User: The target is an N-acetyltransferase from Flaviflexus: MIIRPAIRADLDAVASNLGTVFAADPSLGWVLRKADDPESLLADFYRLIIDSAFERGIIDVAEDEGDFLGSAVWTAPGQEVPASVLRKALPLVRRLGKAAPTLLRYLRAYSAVKIPFPAWHLEVIAVTERARGRGVGSALLDAGLERCGDEAARLEATSTRAAKLYASRGFVPLGEVKTPAPVPEIIMWKPSSTLLA

The starting minibinder is: MSKEEILKELLKVAERIKEKKYPGKKVQIEPSPDGNNYYLVFYSDNEGGEVITIPANDLEKIDDLDLDEEDKKILKEIIKKA

The two are predicted to dock like this:
């Protein structure tokens, strides 16, 4: 198994896998459950995100002899998602259907989060079904954390299993994103280590 | 003062604040990349955290923090040297 930077040829598989995984996510998947074809909607949405991140951020891919196993998408400290990406997502609003009000509440919950300090942000991480239980998620996380170096990192955990992995890597809880979903998104932070150097 | 020295001095005063306001928590300092703020982050292994934002570009705003006067004075002295 190899962890490497994404190449353009990976991006279809990355977007498809993110769509599948996050359609089943206990938070975002629940929010979008009433949309027509949430998996396809999320794949198209994530394609916009990863096209931008490919040029501006860091995408890591896990693979084995050409077989795609998973990916992680990061944002460097102080970077923001370009407004042009958000504008490109507007056509997807038509596909929300009955999920639109709940997605608006979800987005409002995120805009209310007040984490003032910059950190490397693990935006998303996903592993294919057949690659589960093989340490791919932890390998992707460790590769991204190596890039972060001494700088702080943050993420939002939506499951106990994910939170335990993150805690084993030094992440601690700071708060919650209080979304409309029945499970919280736990904001977790790995402190910078600059003072300890 | 060097950046490292400033962070060490901020950590000392942050420990004083922790003992008064957040006993049982740990504390860490996170500087902003633009140098305009330092963040005192009070946290535990299994609960949420609290953040105090220390403005480095306006000493008068330190007076608005919910801290005792000695801690505010120490913070201002550190930031002046930054």
């Amino acid at each position: 198994m190899i962890i490497r930077p994404a190449i353009r040829a990976d991006l279809d598989a990355v977007a498809s896998n993110l769509g599948t995984v996050f359609a089943a996510d206990p938070s975002l998947g629940w929010v979008l459950r009433k949309a027509d074809d949430p998996e396809s909607l999320l794949a198209d949405f994530y394609r916009l995100i990863i096209d931008s991140a490919f040029e501006r951020g860091i995408i890591d891919v896990a693979e084995d002899e050409g077989d795609f196993l998973g990916s992680a998408v990061w944002t460097a400290p102080g970077q923001e998602v370009p407004a042009s990406v958000l504008r490109k997502a507007l056509p997807l609003v038509r596909r929300l259907g009955k999920a639109a009000p709940t997605l608006l509440r979800y987005l409002r919950a995120y805009s209310a989060v007040k984490i003032p300090f910059p950190a490397w942000h693990l935006e998303v991480i996903a592993v294919t079904e057949r690659a589960r239980g093989r340490g791919v998620g932890s390998a992707l996380l460790d590769a991204g954390l190596e890039r972060c170096g001494d700088e702080a990192a943050r993420l939002e955990a939506t499951s106990t299993r994910a939170a335990k992995l993150y805690a084993s890597r030094g992440f601690v809880p700071l708060g919650e994103v209080k979304t409309p979903a029945p499970v919280p998104e736990i904001i977790m932070w790995k402190p910078s280590s600059t003072l300890l150097a | 003062m060097s950046k490292e020295e400033i962070l060490k001095e901020l950590l000392k005063v942050a420990e004083r604040i922790k003992e008064k306001k957040y006993p049982g928590k740990k504390v860490q300092i996170e500087p902003s990349p633009d140098g305009n703020n330092y963040y005192l982050v009070f946290y535990s292994d299994n609960e949420g955290g609290e953040v105090i934002t220390i403005p480095a570009n306006d000493l008068e705003k330190i007076d608005d923090l919910d801290l005792d006067e000695e801690d505010k004075k120490i913070l201002k002295e550190i930031i002046k040297k930054a």

Advisor: All structures and outcomes here are computed, not measured, with each effect judged from a predicted interface.

User: Binder E4 has no lasting target contact, and loop residue G48 grazes target P173, L174 and G175. Is E4Y+G48Y expected to raise or lower affinity?

Advisor: It is expected to lower it, so the starting design remains the incumbent. Y4 rests against target L195, while Y48 covers target P173 through E176 and I186, hydrogen bonding to E176. These added contacts don't explain the loss, and neither mutation can be blamed alone.

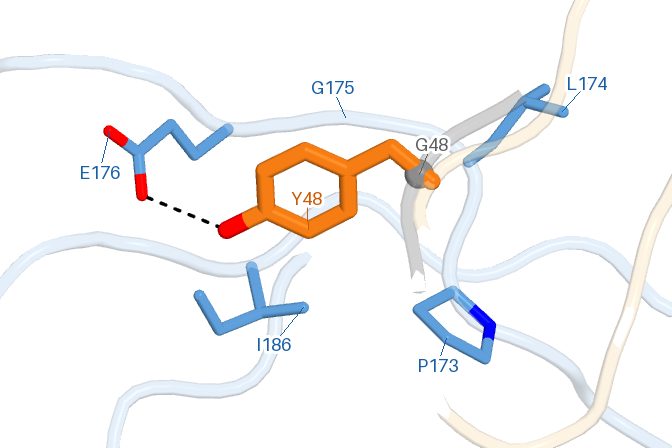
G48Y beside target P173 through E176 and I186, with the old side chain gray, the new one orange and target residues blue. Dashes in these pictures mark polar contacts in a single prediction; the text counts only contacts that most of the models share.

User: Binder Y39 lies against target P116, F117 and P118 and hydrogen bonds to the P116 backbone, while binder T53 brushes P116. Is Y39R+T53N predicted to bind less well than the incumbent?

Advisor: Yes, far less well. No reliable pose emerges, so the new contacts are unknown. A flexible, charged arginine may be a poor substitute for an aromatic ring against this nonpolar loop, though T53N could contribute.

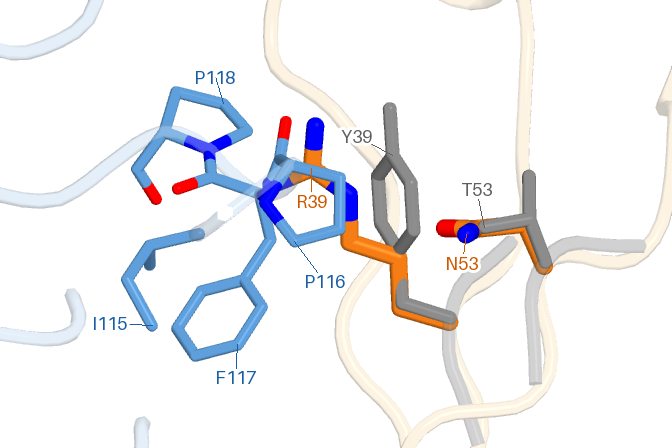
Y39R+T53N overlaid on the incumbent's pose, near target I115 through P118.

User: Binder E30 contacts target F117 and W189 and hydrogen bonds to W189 and S192; binder S32 skims target P118. Would ordering E30Y+S32M give me a better binder?

Advisor: No, the prediction is a much worse binder that cannot be placed with confidence. Tyrosine may be too bulky for the space where glutamate accepts hydrogen bonds, but its effect is inseparable from the methionine's.

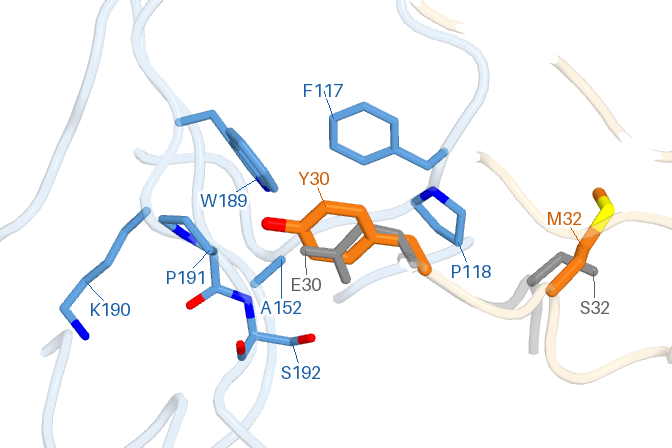
E30Y+S32M overlaid on the incumbent's pose, near target F117, P118, W189 and S192.

User: Binder G48 grazes target P173 through G175, and binder V51 sits against target P116 and F117. Before I order G48Y+V51I, does it hurt binding?

Advisor: No, it is predicted to help, and this design becomes the incumbent. Y48 again covers target P173 through E176 and I186, hydrogen bonding to E176, while I51 keeps only target F117. Binder G49 shifts its backbone hydrogen bond from target L174 to P173, binder Y43 gains target P191, and binder E30 loses hydrogen bonds to target W189 and the S192 backbone. The tyrosine probably fills surface that glycine leaves bare. Since E4Y+G48Y fares worse, the accompanying mutation matters too.

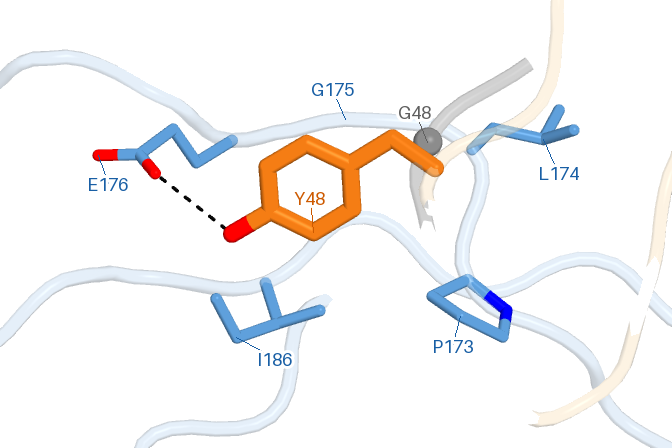
G48Y beside target P173 through E176 and I186.

User: Binder V41 touches target F117 and W189, and Y48 has the contacts just described. True or false: V41A+Y48F would outperform the incumbent.

Advisor: False, it is predicted to underperform. A41 no longer reaches target F117, and F48 keeps the packing but lacks the hydroxyl that bonds to target E176. Either loss could be responsible, despite some contacts returning elsewhere.

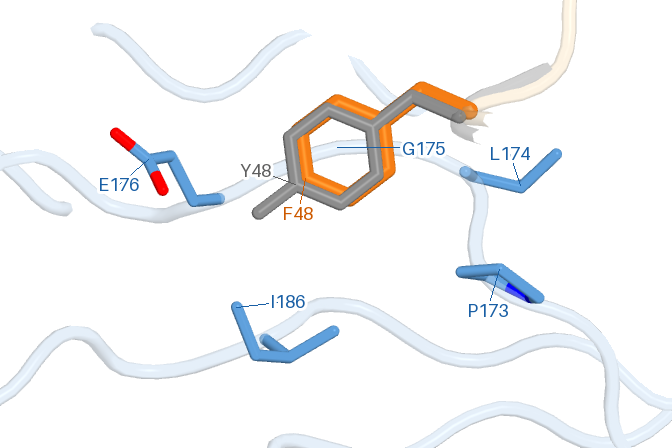
Y48F beside target P173 through E176 and I186.

User: In the incumbent, neither binder L7, in the first helix, nor P31, in the first strand, consistently touches the target. Should L7K+P31V enhance or reduce affinity?

Advisor: It is expected to enhance it, and both mutations carry forward. K7 just reaches target L195, and V31 brushes target F117 and P118. Such light contacts explain little. Valine may steady the strand by restoring the backbone NH that proline lacks.

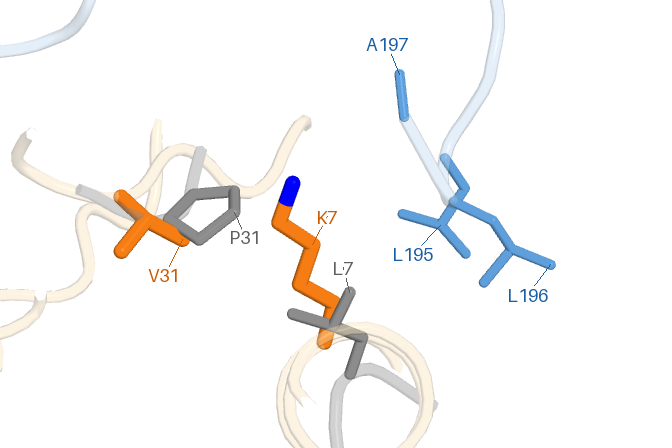
L7K+P31V with target L195, L196 and A197.

User: Binder E4 still has no stable contact, and binder S44 skims target V172 and P173. Does E4Y+S44D bind less well than the incumbent in the predictions?

Advisor: Yes, less well. Y4 meets target L195 and D44 keeps serine's light contacts, but binder Q28 loses its hydrogen bond to the target S192 side chain. That loss, or a charge beside nonpolar residues, may account for the decline.

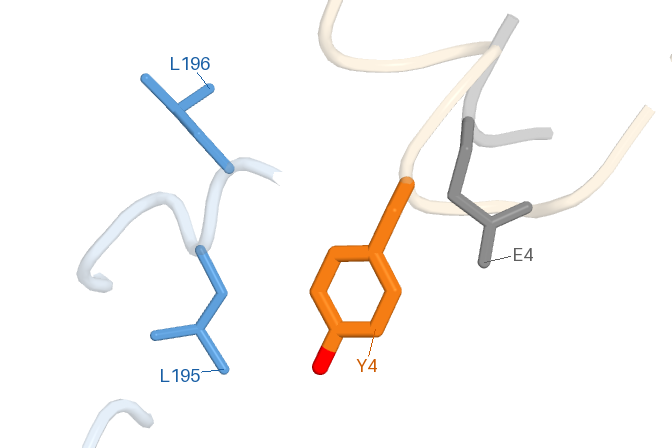
E4Y with target L195 and L196.

User: Binder P33 rests on target P118, binder Y43 on target V172, W189 and P191, and binder D45 grazes target V172 and P173. Would P33E+Y43V+D45K give me a better binder?

Advisor: No, a far worse one is predicted, with no trustworthy pose. Valine probably cannot span the hydrophobic patch under tyrosine's ring, although both charge changes are also suspects.

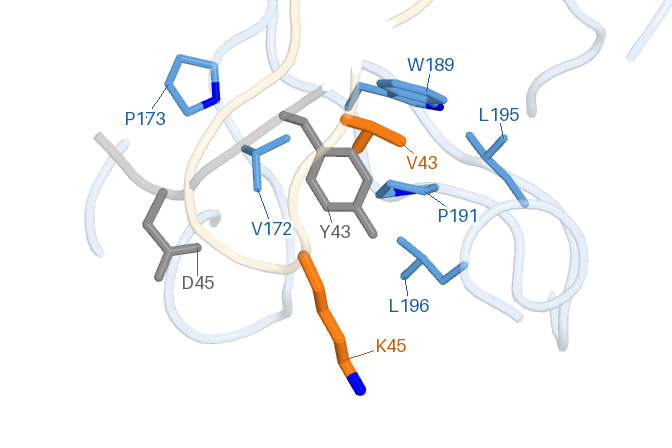
Y43V+D45K with target V172, P173, W189 and P191.

User: In the binder's first helix, E4 and L11 lack steady contacts, and K8 brushes target L195. Before E4S+K8Q+L11Y goes on the order sheet, does it hurt binding?

Advisor: No, it helps predicted binding, making this the new incumbent. Q8 and Y11 both settle against target L196, which S4 touches lightly. The helix seems to cradle this leucine near the target's C-terminus, and an aromatic ring suits that job, but no mutation earns the credit alone.

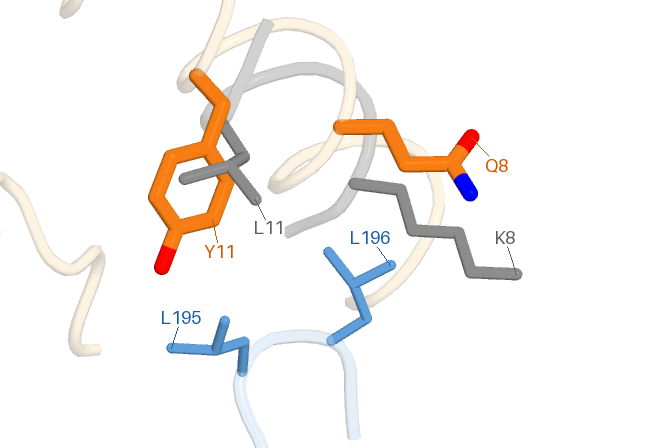
K8Q+L11Y with target L195 and L196.

User: Binder Q28 lies against target W189 and hydrogen bonds to the backbone and side chain of target S192; binder P33 meets target P118. True or false: Q28N+P33E would outperform the incumbent.

Advisor: False, it is predicted to fall far behind, without a dependable pose. Asparagine keeps the amide but is one carbon shorter, so it may not reach target S192. Losing the proline could add to the damage.

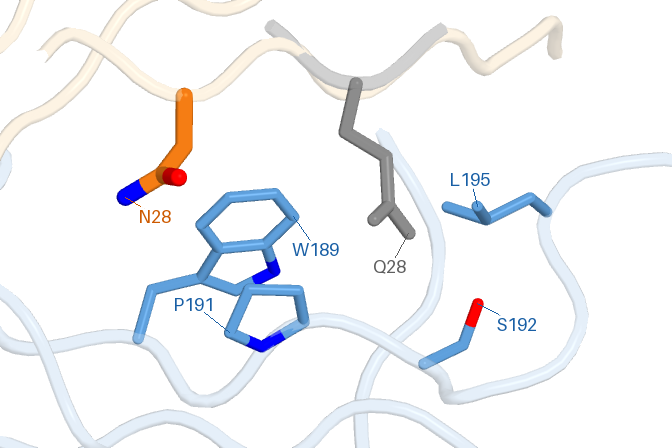
Q28N overlaid on the incumbent's pose, near target W189, P191, S192 and L195.

User: Binder V31 brushes target F117 and P118, and binder P33 rests on P118. Is V31P+P33E expected to be affinity-enhancing or affinity-reducing?

Advisor: Expected to be reducing. P31 lightly touches target F117, P118 and L196, while E33 only grazes target G78 and P118. Lost proline-to-proline packing or a less regular strand could explain it. The drop is smaller than with Q28N+P33E or P33E+Y43V+D45K, suggesting that P33E alone does not account for those.

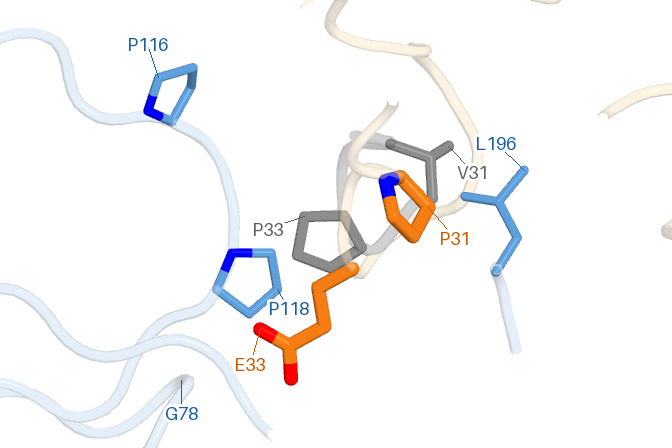
V31P+P33E with target G78, P116, P118 and L196.

User: Binder Q28 engages target W189 and S192, and binder Y48 covers target P173 through E176 and I186. Does Q28H+Y48I bind less well than the incumbent?

Advisor: Yes, modelled binding is weaker. H28 preserves the hydrogen bonds to target S192 and contacts W189 and P191, but I48 reaches only target L174 and G175. Binder V41 and I51 also lose target F117, although binder E30 gains hydrogen bonds. The smaller footprint at position 48 is a plausible cause, but is not isolated.

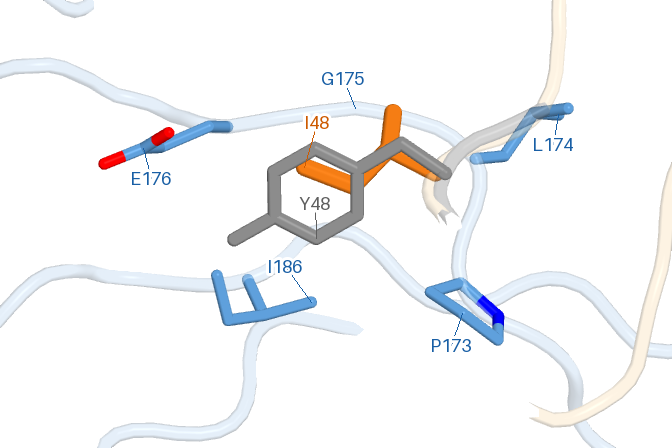
Y48I beside target P173 through E176 and I186.

User: With binder Q28 bonded to target S192, and binder S44 skimming target V172 and P173, would ordering Q28E+S44N improve on what I have?

Advisor: No, expect a much worse binder. E28 touches target W189 and P191 but loses the S192 hydrogen bonds, while N44 keeps serine's contacts. Binder E30 picks up bonds to target W189 and S192, apparently without compensating. Unlike glutamine or histidine, a carboxylate cannot donate a hydrogen bond, which may be the problem.

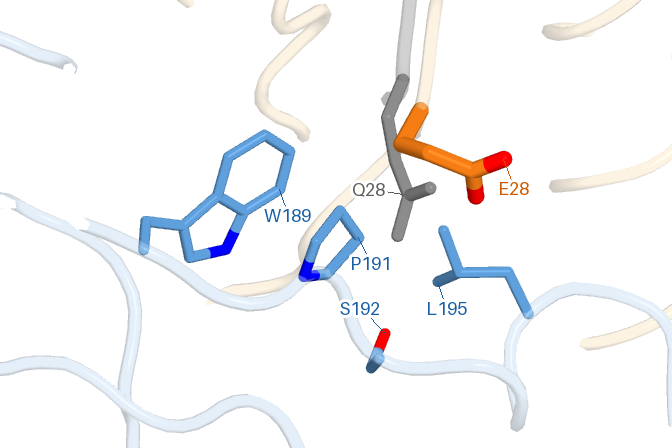
Q28E with target W189, P191, S192 and L195.

User: Binder S4 brushes target L196, binder I29 has no persistent contact, and binder D45 grazes target V172 and P173. Before I order S4Y+I29V+D45K, does it hurt binding?

Advisor: No, it is predicted to be essentially neutral, so the incumbent stays. Y4 leans on target L196, V29 just reaches target L195, and K45 keeps aspartate's light contacts. These positions seem peripheral here, unless opposing effects cancel.

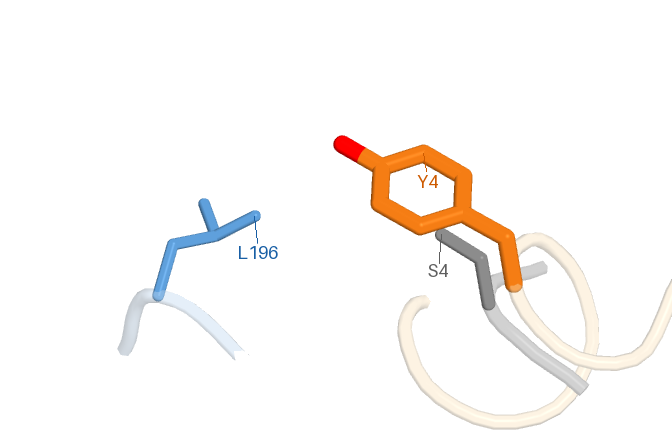
S4Y with target L196.

User: Again, binder Q28 engages target W189 and S192, and binder S44 skims target V172 and P173. True or false: Q28D+S44R would outperform the incumbent.

Advisor: False, computed binding is far weaker. D28 touches target W189 and P191 without bonding to S192, and R44 finds no lasting partner. Binder E30 again gains hydrogen bonds, but binder Y43 loses target P191 and binder I51 loses target F117. The resemblance to Q28E+S44N suggests that an acid suits position 28 poorly.

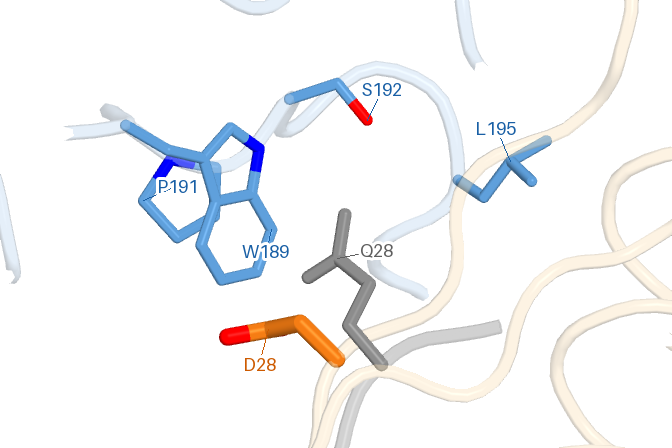
Q28D with target W189, P191, S192 and L195.

User: Binder E47 grazes target P173, while binder Y48 spans target P173 through E176 and I186. Is E47D+Y48E expected to enhance or reduce affinity?

Advisor: Expected to reduce it greatly. D47 brushes target P173 and L174, and E48 holds no steady contact. The pose shifts, breaking binder G49's backbone bond to target P173 and costing binder Y39 and Y43 some packing. Removing the ring and placing a negative charge near target E176 probably releases this loop.

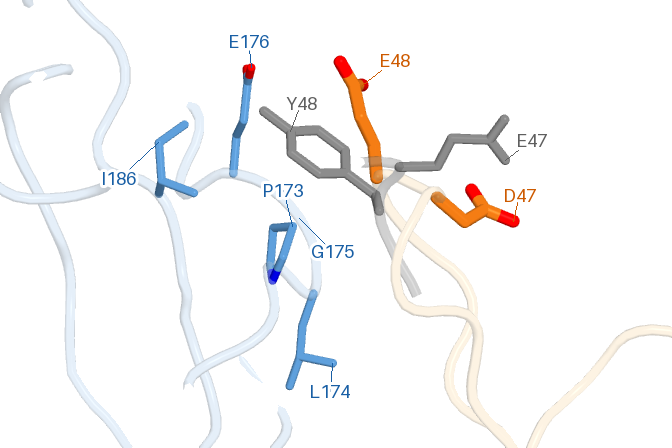
E47D+Y48E with target P173 through E176 and I186.

User: Which design is best overall?

Advisor: The incumbent, carrying E4S+L7K+K8Q+L11Y+P31V+G48Y+V51I, has a confidently modelled interface and is predicted to bind far better than the start. Its sequence is: MSKSEIKQELYKVAERIKEKKYPGKKVQIEVSPDGNNYYLVFYSDNEYGEIITIPANDLEKIDDLDLDEEDKKILKEIIKKA

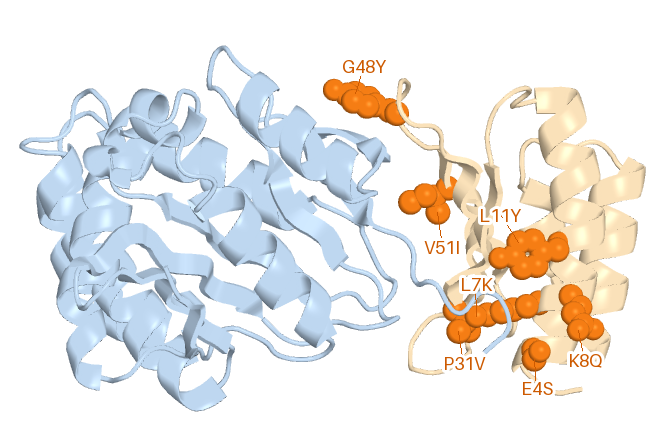
The whole final complex, with the target pale blue, the binder pale orange and side chains that differ from the start as orange spheres.

User: What does this target want from a binder?

Advisor: The predictions favor a sheet of aromatic and nonpolar side chains: binder Y39 on target P116 and F117, V41 on target F117 and W189, Y43 on target V172, W189 and P191, and I51 on target F117. Alongside them, binder E30 lies against target F117 and W189, and binder P33 against target P118.

Binder position 28 appears to need a hydrogen bond donor long enough to reach target S192, as glutamine is. At binder position 48 the predictions favor tyrosine, its ring covering the target strand and its hydroxyl bonding to target E176, while neighboring G49 bonds backbone to backbone with target P173. They also favor binder V31 together with a helix whose K7, Q8 and Y11 gather around target L196, with K7 hydrogen bonding to the backbone of target A197.

Because the mutations come in groups, these individual preferences are inferences. The predictions disfavor designs with an acid or a shorter amide at binder position 28, a bulky ring at 30, a charge at 33, 39 or 48, or smaller side chains at 41, 43 or 48.